Side-chain choices for an antibody Fv against a halobacterial DUF433 protein

The surface this antibody covered on its target, a DUF433 domain-containing protein from Halobacteria, was mostly helical, with a short connecting loop and a mixture of hydrophobic, polar and charged side chains. All structures and binding effects described here were predicted by computation, and none was measured in a laboratory.

Target sequence: MPVVKTDDVLGGDPRLEGRRVSVLHVAELVRTGYSPAYVADQFALSLAEVHEAMAYYYDNPDEMDALRERDAEVEEELRDRSNAPTKPA

Starting Fv: VH: QVQLVQSGAEVKKPGASVKVSCKAFGYDFTKRLIHWVRQAPGQGLEWVGWIFPFISYAKYAQKFQGRVTMTRDTSISTAYMELSRLRSDDTAVYYCARDQPGDGGNGLDVWGQGTMVTVSS VL: DIQMTQSPSSVSASVGDRVTIACRASQDISNRLNWYQQRPGKAPQLLIYAADTLESGVPSRFSGSGSGTDFTLTINSLQPEDFATYYCQQSESLPLTFGGGTKLEIK

Co-folded model of the target and the binder:
């Protein structure tokens, strides 16, 4: 299967086999409007790999939502620790 | 009116860190890559890296790997670049710039005004 | 890394002249070549993307051409406000790289 999870690679996030690029990284760029070909070039992926990431993304919406929520929580924690007097809105 | 507004000039000593901010106006900040590009006095342009604000994923030029961190705060539409262990050859104007999505021609279509970072003993 | 070579490094020309600036990539970059204008003390501004597509608001006297490794920026009927430095930049692969720049001086 071209999508794998490995505990010590990207924190276990779903990724393309043999790459340090997560499904979420690829899928969110494509959904934003960057072409699959552009994304493939920027991550040094084949076009087939980009389409596999998109397939996984759409097949696993709850997992993708959970990953986005986790990432937002981690960012908020880091912001709070780095500068308490200038907390974001 | 789409624009990127950067924080003010910084003067630093070697070994310190600097954090430059880039606030976006007039578009959905999460939908475009933000690149950081620097220009030493009298020199050309050098790409530092980009961040995708939607998920805080960043890519850095190899020469900055380990010294640069790019972050963002989507609640205030602001990107940040932090460069650590500064040395005199880091003296430059640092620009943030917005990427345009599209097949084959992803130009940097909106630029911040630049932030001069001077590193001197 | 993809090396971008611009020529000439500087050029002097008169108002009304046609100026051509060349940019060469060290490997095939298809049409993934952008041109920027930088006026003294200002940020660069995108002129042309995808080798030949004018950015919105750019005067029609600017044109771009080329694909693969050899690219050209042409300014027809040079105007006084075209005094600036011009940079090419490839977006085929990371790291993004820029040409060394061409300083255009108006006589």
């Amino acid at each position: 299967m071209p999508v794998v999870k490995t505990d010590d690679v990207l924190g276990g996030d779903p990724r393309l086999e043999g790459r340090r690029v997560s499904v979420l990284h690829v899928a969110e760029l494509v959904r934003t409007g960057y072409s699959p070909a552009y994304v493939a070039d920027q991550f040094a992926l084949s076009l087939a790999e980009v389409h596999e990431a998109m397939a996984y993304y759409y097949d696993n919406p709850d997992e993708m939502d959970a990953l986005r929520e986790r990432d937002a929580e981690v960012e908020e924690e880091l912001r709070d620790r780095s500068n308490a007097p200038t907390k974001p809105a | 009116q789409v624009q990127l507004v950067q924080s003010g000039a910084e003067v630093k000593k070697p070994g310190a860190s600097v954090k430059v901010s880039c606030k976006a106006f007039g578009y959905d900040f999460t939908k475009r890559l933000i690149h950081w590009v620097r220009q030493a006095p009298g020199q050309g342009l050098e790409w530092v890296g980009w961040i995708f604000p939607f998920i805080s994923y960043a890519k850095y030029a190899q020469k900055f790997q380990g010294r640069v961190t790019m972050t963002r705060d989507t609640s205030i539409s602001t990107a940040y670049m932090e460069l650590s262990r500064l040395r005199s050859d880091d003296t430059a104007v640092y620009y943030c710039a917005r990427d345009q999505p599209g097949d084959g021609g992803n130009g940097l279509d909106v630029w911040g005004q630049g932030t001069m970072v001077t590193v001197s003993s | 890394d993809i090396q971008m070579t611009q020529s000439p490094s500087s050029v002097s020309a008169s108002v009304g002249d046609r100026v051509t600036i060349a940019c060469r990539a060290s490997q095939d970059i298809s049409n993934r070549l952008n041109w920027y204008q930088q006026r003294p003390g200002k940020a660069p501004q995108l002129l042309i993307y995808a080798a030949d597509t004018l950015e919105s608001g750019v005067p029609s006297r600017f044109s771009g051409s080329g694909s693969g490794t050899d690219f050209t920026l042409t300014i027809n009927s040079l105007q006084p406000e075209d005094f600036a430095t011009y940079y090419c930049q490839q977006s085929e692969s990371l790291p993004l790289t820029f040409g060394g720049g061409t300083k255009l001086e108006i006589k």

Residues are numbered sequentially along each chain, without an antibody numbering scheme. Each design was made from the best one so far, called the baseline, and compared with it.

The first design, heavy-chain R32->W/F52->S/D103->Y, was predicted to bind much more weakly than the starting Fv. Heavy-chain F52 had rested against target E28 and L29, while R32 and D103 had only grazed target Y34 and S35, respectively. The variant could not be placed reliably on the target. Losing the aromatic ring was a plausible cause, although the two bulky additions could also have contributed.

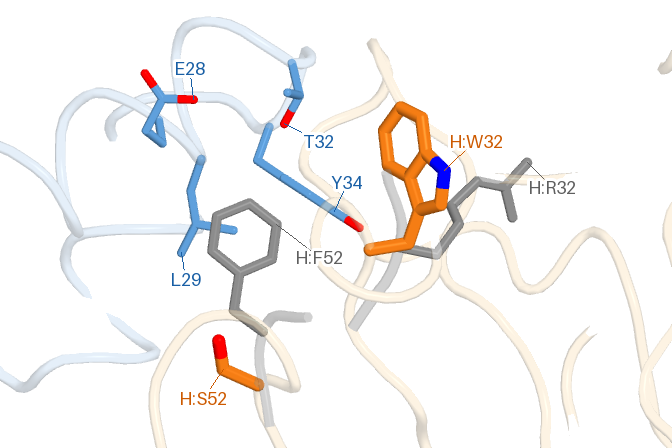
Heavy-chain F52->S/R32->W is shown with old side chains in gray, new ones in orange, and target E28, L29, T32 and Y34 in blue. Dashes in these pictures mark polar contacts in a single prediction; only those that persist from model to model count as bonds in the text.

Heavy-chain F52->L with light-chain L94->N was predicted to weaken binding. The first mutation shrank the side chain against target E28 and L29, and the second put a polar amide where leucine had met target Q42. No dependable model of the complex emerged, so the two effects could not be separated.

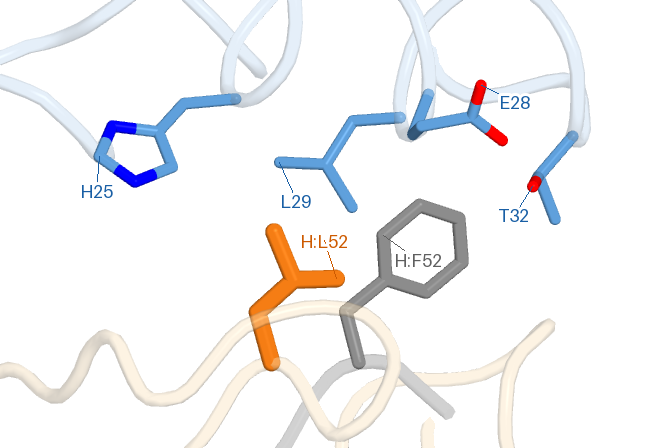
Heavy-chain F52->L is shown with target H25, E28, L29 and T32.

Next came heavy-chain K31->L/Q100->P with light-chain S91->D, which was predicted to destabilize the complex. Heavy-chain K31 had leaned on target T32, and the other two positions had made only glancing contacts. The binding geometry was uncertain. Proline may have distorted CDR-H3, or the added acid may have been unwelcome near target D41.

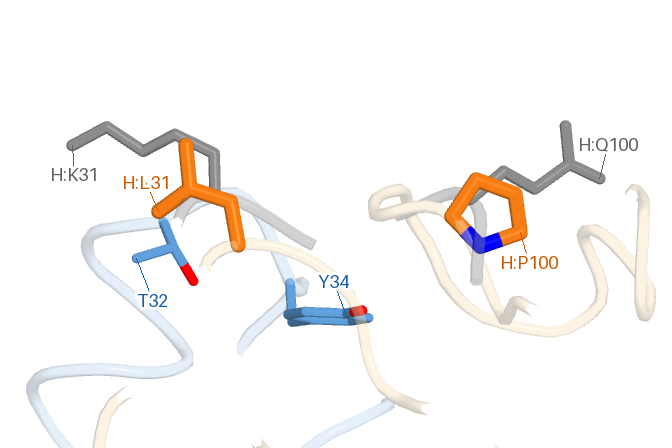
Heavy-chain K31->L/Q100->P is shown beside target T32 and Y34.

For heavy-chain L33->Y/F52->R, the prediction was much weaker binding. Heavy-chain L33 had sat against target L29 and Y34, with a backbone hydrogen bond to the latter, and heavy-chain F52 had also covered target L29. No reliable arrangement was found, but a larger ring and a charged group probably suited this hydrophobic patch poorly.

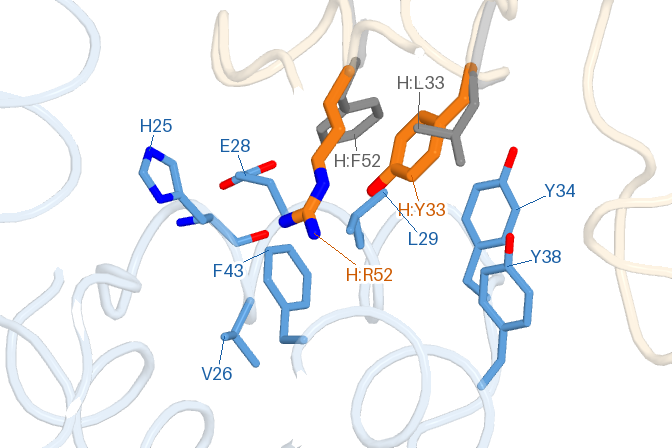
Heavy-chain L33->Y/F52->R is laid onto the earlier design's pose, near target E28, L29, Y34, Y38 and F43.

Heavy-chain Y57->F/D103->E with light-chain E92->K was predicted to bind much more tightly and became the baseline. Light-chain E92 had held a negative charge close to target D41, whereas lysine lay against that aspartate and formed a salt bridge. Heavy-chain F57 kept the tyrosine's contacts with target H25 and F43, and heavy-chain E103 had no lasting contact. Turning repulsion into attraction was the likeliest explanation, though the lysine was not tested alone.

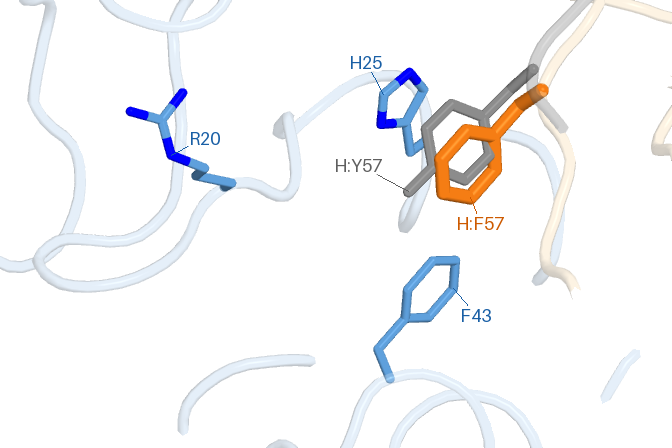
Heavy-chain Y57->F is shown with target R20, H25 and F43.

Combining heavy-chain F57->L with light-chain R32->I left predicted binding about the same, and the baseline stayed. Leucine still reached target H25 and F43, but isoleucine gave up the arginine's salt bridge to target D41. Heavy-chain K31 gained contact with target T32, while heavy-chain I55 lost target L24. The salt bridge may have been dispensable because light-chain K92 already paired with the same aspartate, or the changes may have offset each other.

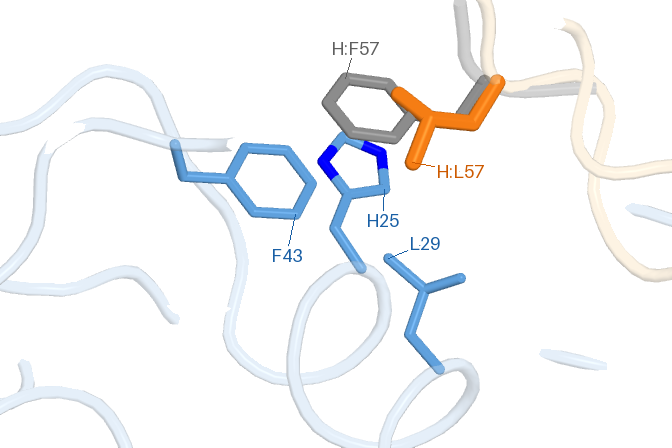
Heavy-chain F57->L is shown with target H25, L29 and F43.

The single mutation heavy-chain F54->Q was predicted to stabilize the complex and was carried forward. Phenylalanine had lain against two charged target residues, E28 and R68, and glutamine instead made a hydrogen bond to E28. This suggested that a large hydrophobic ring was a poor match for that polar spot.

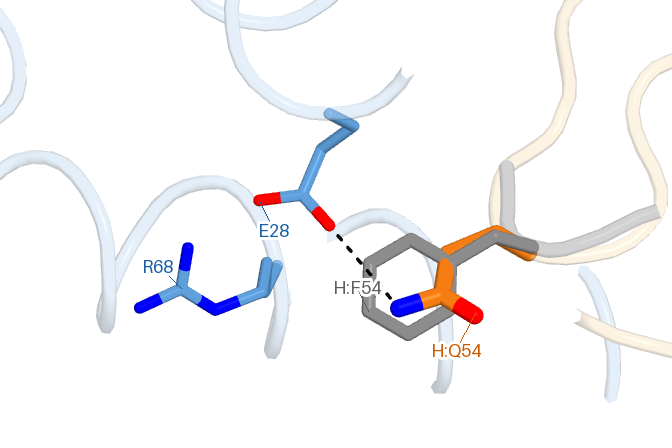
Heavy-chain F54->Q is shown beside target E28 and R68.

With heavy-chain D99->G and light-chain L94->A, the Fv was predicted to bind far more weakly. Glycine lost the aspartate's hydrogen bond and packing with target Y34, and alanine hardly reached target Q42, which leucine had covered. The antibody also shifted, separating heavy-chain I55 from target L24 and heavy-chain R72 from target D71 and E75. One or both of the original side chains probably helped hold the overall orientation.

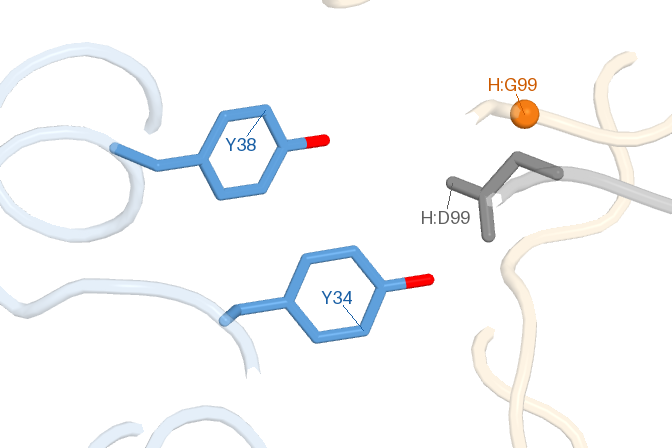
Heavy-chain D99->G is shown with target Y34 and Y38.

Heavy-chain P101->Y/G102->T was predicted to destabilize the complex strongly. Tyrosine touched target G33 and Y34 as proline had, but threonine lost the glycine's backbone-to-backbone hydrogen bond with target G33. Proline restricts a backbone and glycine permits unusual turns, so replacing both may have disfavored the CDR-H3 shape that fitted the target loop.

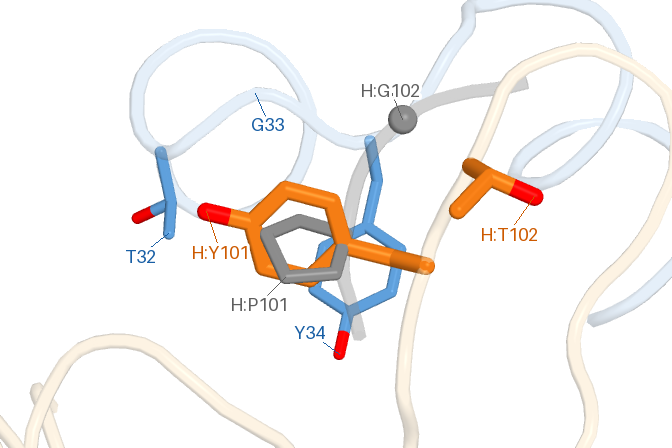
Heavy-chain P101->Y/G102->T is shown against target T32, G33 and Y34.

Heavy-chain L33->D/F52->S with light-chain K92->R gave much weaker predicted binding. In the baseline, the two heavy-chain residues had together covered target E28, L29, T32 and Y34, while the lysine had engaged target D41 and Q42. The variant's contacts could not be established. Arginine preserved the positive charge, so replacing two hydrophobic side chains with small polar ones seemed the more likely problem.

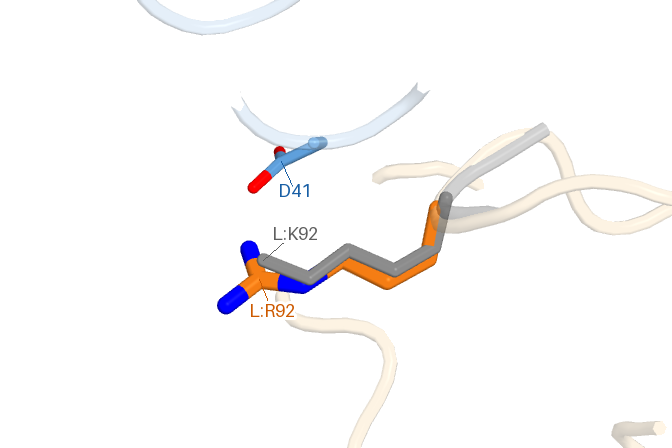
Light-chain K92->R is laid onto the earlier design's pose beside target D41.

Heavy-chain F52->L, now on its own, was predicted to bind more weakly. Leucine retained contact with target E28, L29 and T32, but its surroundings rearranged. Heavy-chain Q54 lost its hydrogen bond to target E28, heavy-chain I55 left target L24, and heavy-chain R72 lost its salt bridge to target D71. New contacts, including heavy-chain W50 against target L29, apparently did not compensate. The broad ring seemed to support neighboring interactions in a way leucine could not.

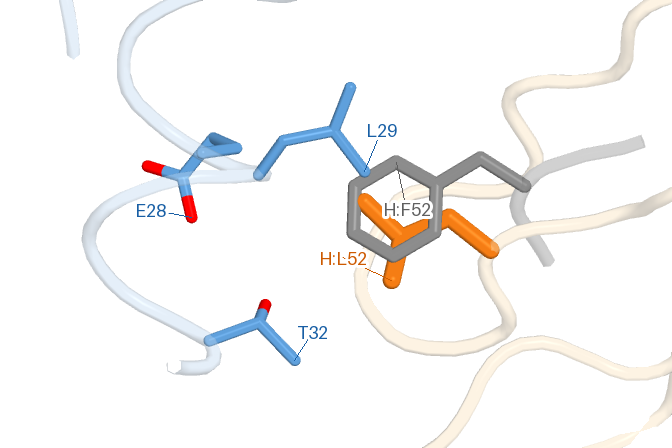
Heavy-chain F52->L is shown with target E28, L29 and T32.

The pair heavy-chain F57->L/K59->D was predicted to destabilize the complex greatly. Leucine again kept target H25 and F43, while aspartate lost the lysine's contact with target F43. Other losses included heavy-chain I55 with target L24 and heavy-chain R72 with target D71. Because the leucine had been tolerated in another combination, suspicion fell on aspartate, which is short and brought a negative charge to an already acidic target.

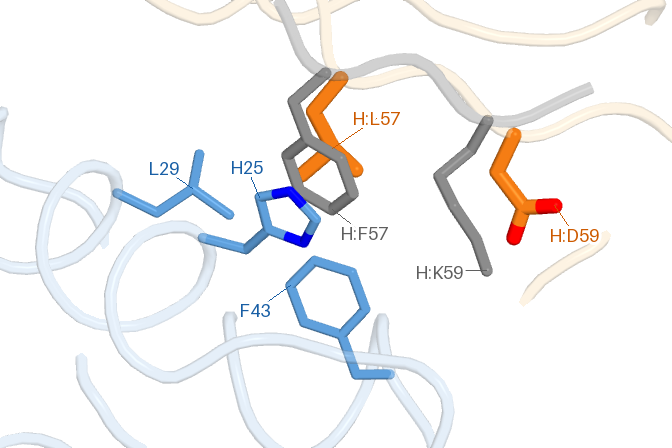
Heavy-chain F57->L/K59->D is shown with target H25, L29 and F43.

Light-chain L96->W made no appreciable difference to predicted binding and was not kept. Leucine had only brushed target Q42, whereas tryptophan hydrogen-bonded to it and lay against target Y38. Elsewhere, heavy-chain S75 lost a hydrogen bond to target R79. The added local contacts therefore brought no net benefit.

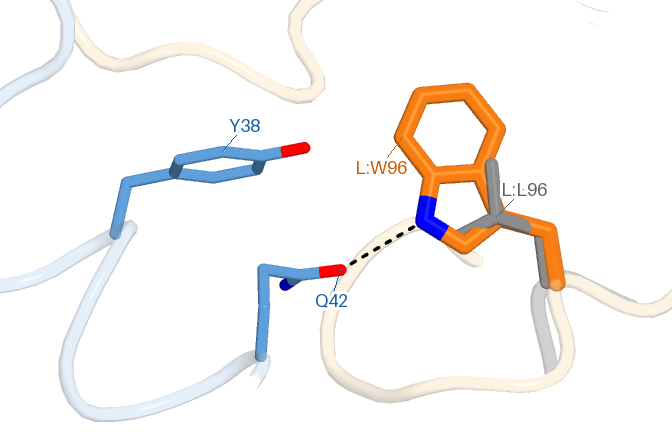
Light-chain L96->W is shown beside target Y38 and Q42.

Heavy-chain R32->L/Q54->G was predicted to bind more tightly and became the baseline. Leucine skimmed target Y34 just as arginine had, and glycine gave up the hydrogen bond to target E28, making only slight contact with target D71. In CDR-H3, heavy-chain P101 and G102 lost their contacts with the target loop, while heavy-chain E103 gained a backbone-to-backbone hydrogen bond with target S35. These contacts did not readily explain the gain, and neither mutation could be credited alone.

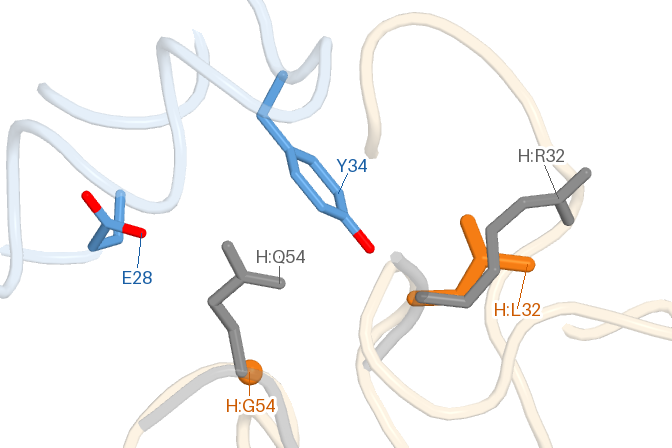
Heavy-chain Q54->G/R32->L is shown with target E28 and Y34.

Heavy-chain I55->K/D99->Y with light-chain K92->R was predicted to bind far more weakly. Heavy-chain I55 had nestled among target L24, H25, E28 and D71, heavy-chain D99 had hydrogen-bonded to target Y34, and light-chain K92 had paired with target D41. The model gave no trustworthy placement. Partly burying a new lysine or crowding target Y34 could have hurt, and a cost from the arginine could not be excluded.

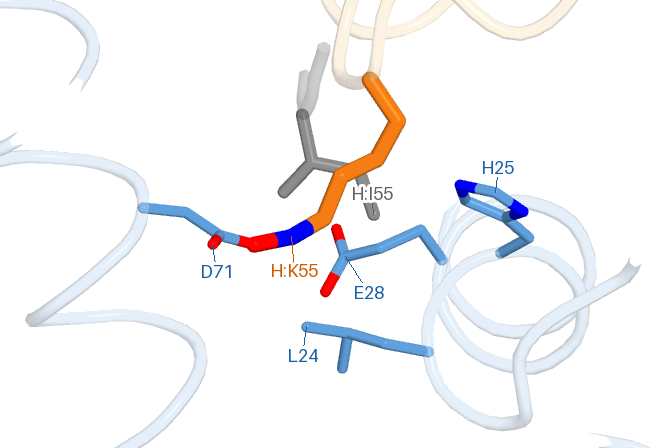
Heavy-chain I55->K is shown among target L24, H25, E28 and D71.

The best design overall carried heavy-chain R32->L/F54->G/Y57->F/D103->E and light-chain E92->K. It was predicted to bind much more tightly than the starting Fv, with a confidently modelled interface.

Final Fv: VH: QVQLVQSGAEVKKPGASVKVSCKAFGYDFTKLLIHWVRQAPGQGLEWVGWIFPGISFAKYAQKFQGRVTMTRDTSISTAYMELSRLRSDDTAVYYCARDQPGEGGNGLDVWGQGTMVTVSS VL: DIQMTQSPSSVSASVGDRVTIACRASQDISNRLNWYQQRPGKAPQLLIYAADTLESGVPSRFSGSGSGTDFTLTINSLQPEDFATYYCQQSKSLPLTFGGGTKLEIK

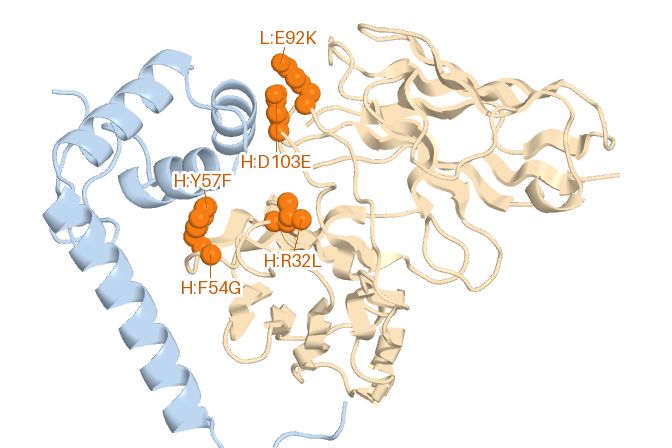
The whole final complex is shown with the target in pale blue, the binder in pale orange, and side chains that differ from the start as orange spheres.

Taken together, the predictions favored a hydrophobic center: heavy-chain L33 on target Y34, heavy-chain F52 over target E28, L29 and T32, heavy-chain I55 beside target L24 and H25, and phenylalanine or perhaps leucine at heavy-chain 57 against target H25 and F43. Around it they favored complementary polar groups, with light-chain K92 facing target D41 and heavy-chain D99 bonding to target Y34. Heavy-chain K59 and light-chain L94 supplied the reach to target F43 and Q42. The heavy-chain framework, never varied, added salt bridges from R72 to target D71 and E75 and from D73 to target R79. At heavy-chain 54, glutamine was preferred to phenylalanine, and glycine did better still when paired with heavy-chain L32.

The clearest thing the predictions disfavored was replacing heavy-chain F52, even with leucine. On the less direct evidence of combined mutations, they also argued against an acid facing target D41, charges in the hydrophobic center, shortened side chains at heavy-chain 59 and 99 or light-chain 94, and bulky replacements for the proline and glycine at heavy-chain 101 and 102.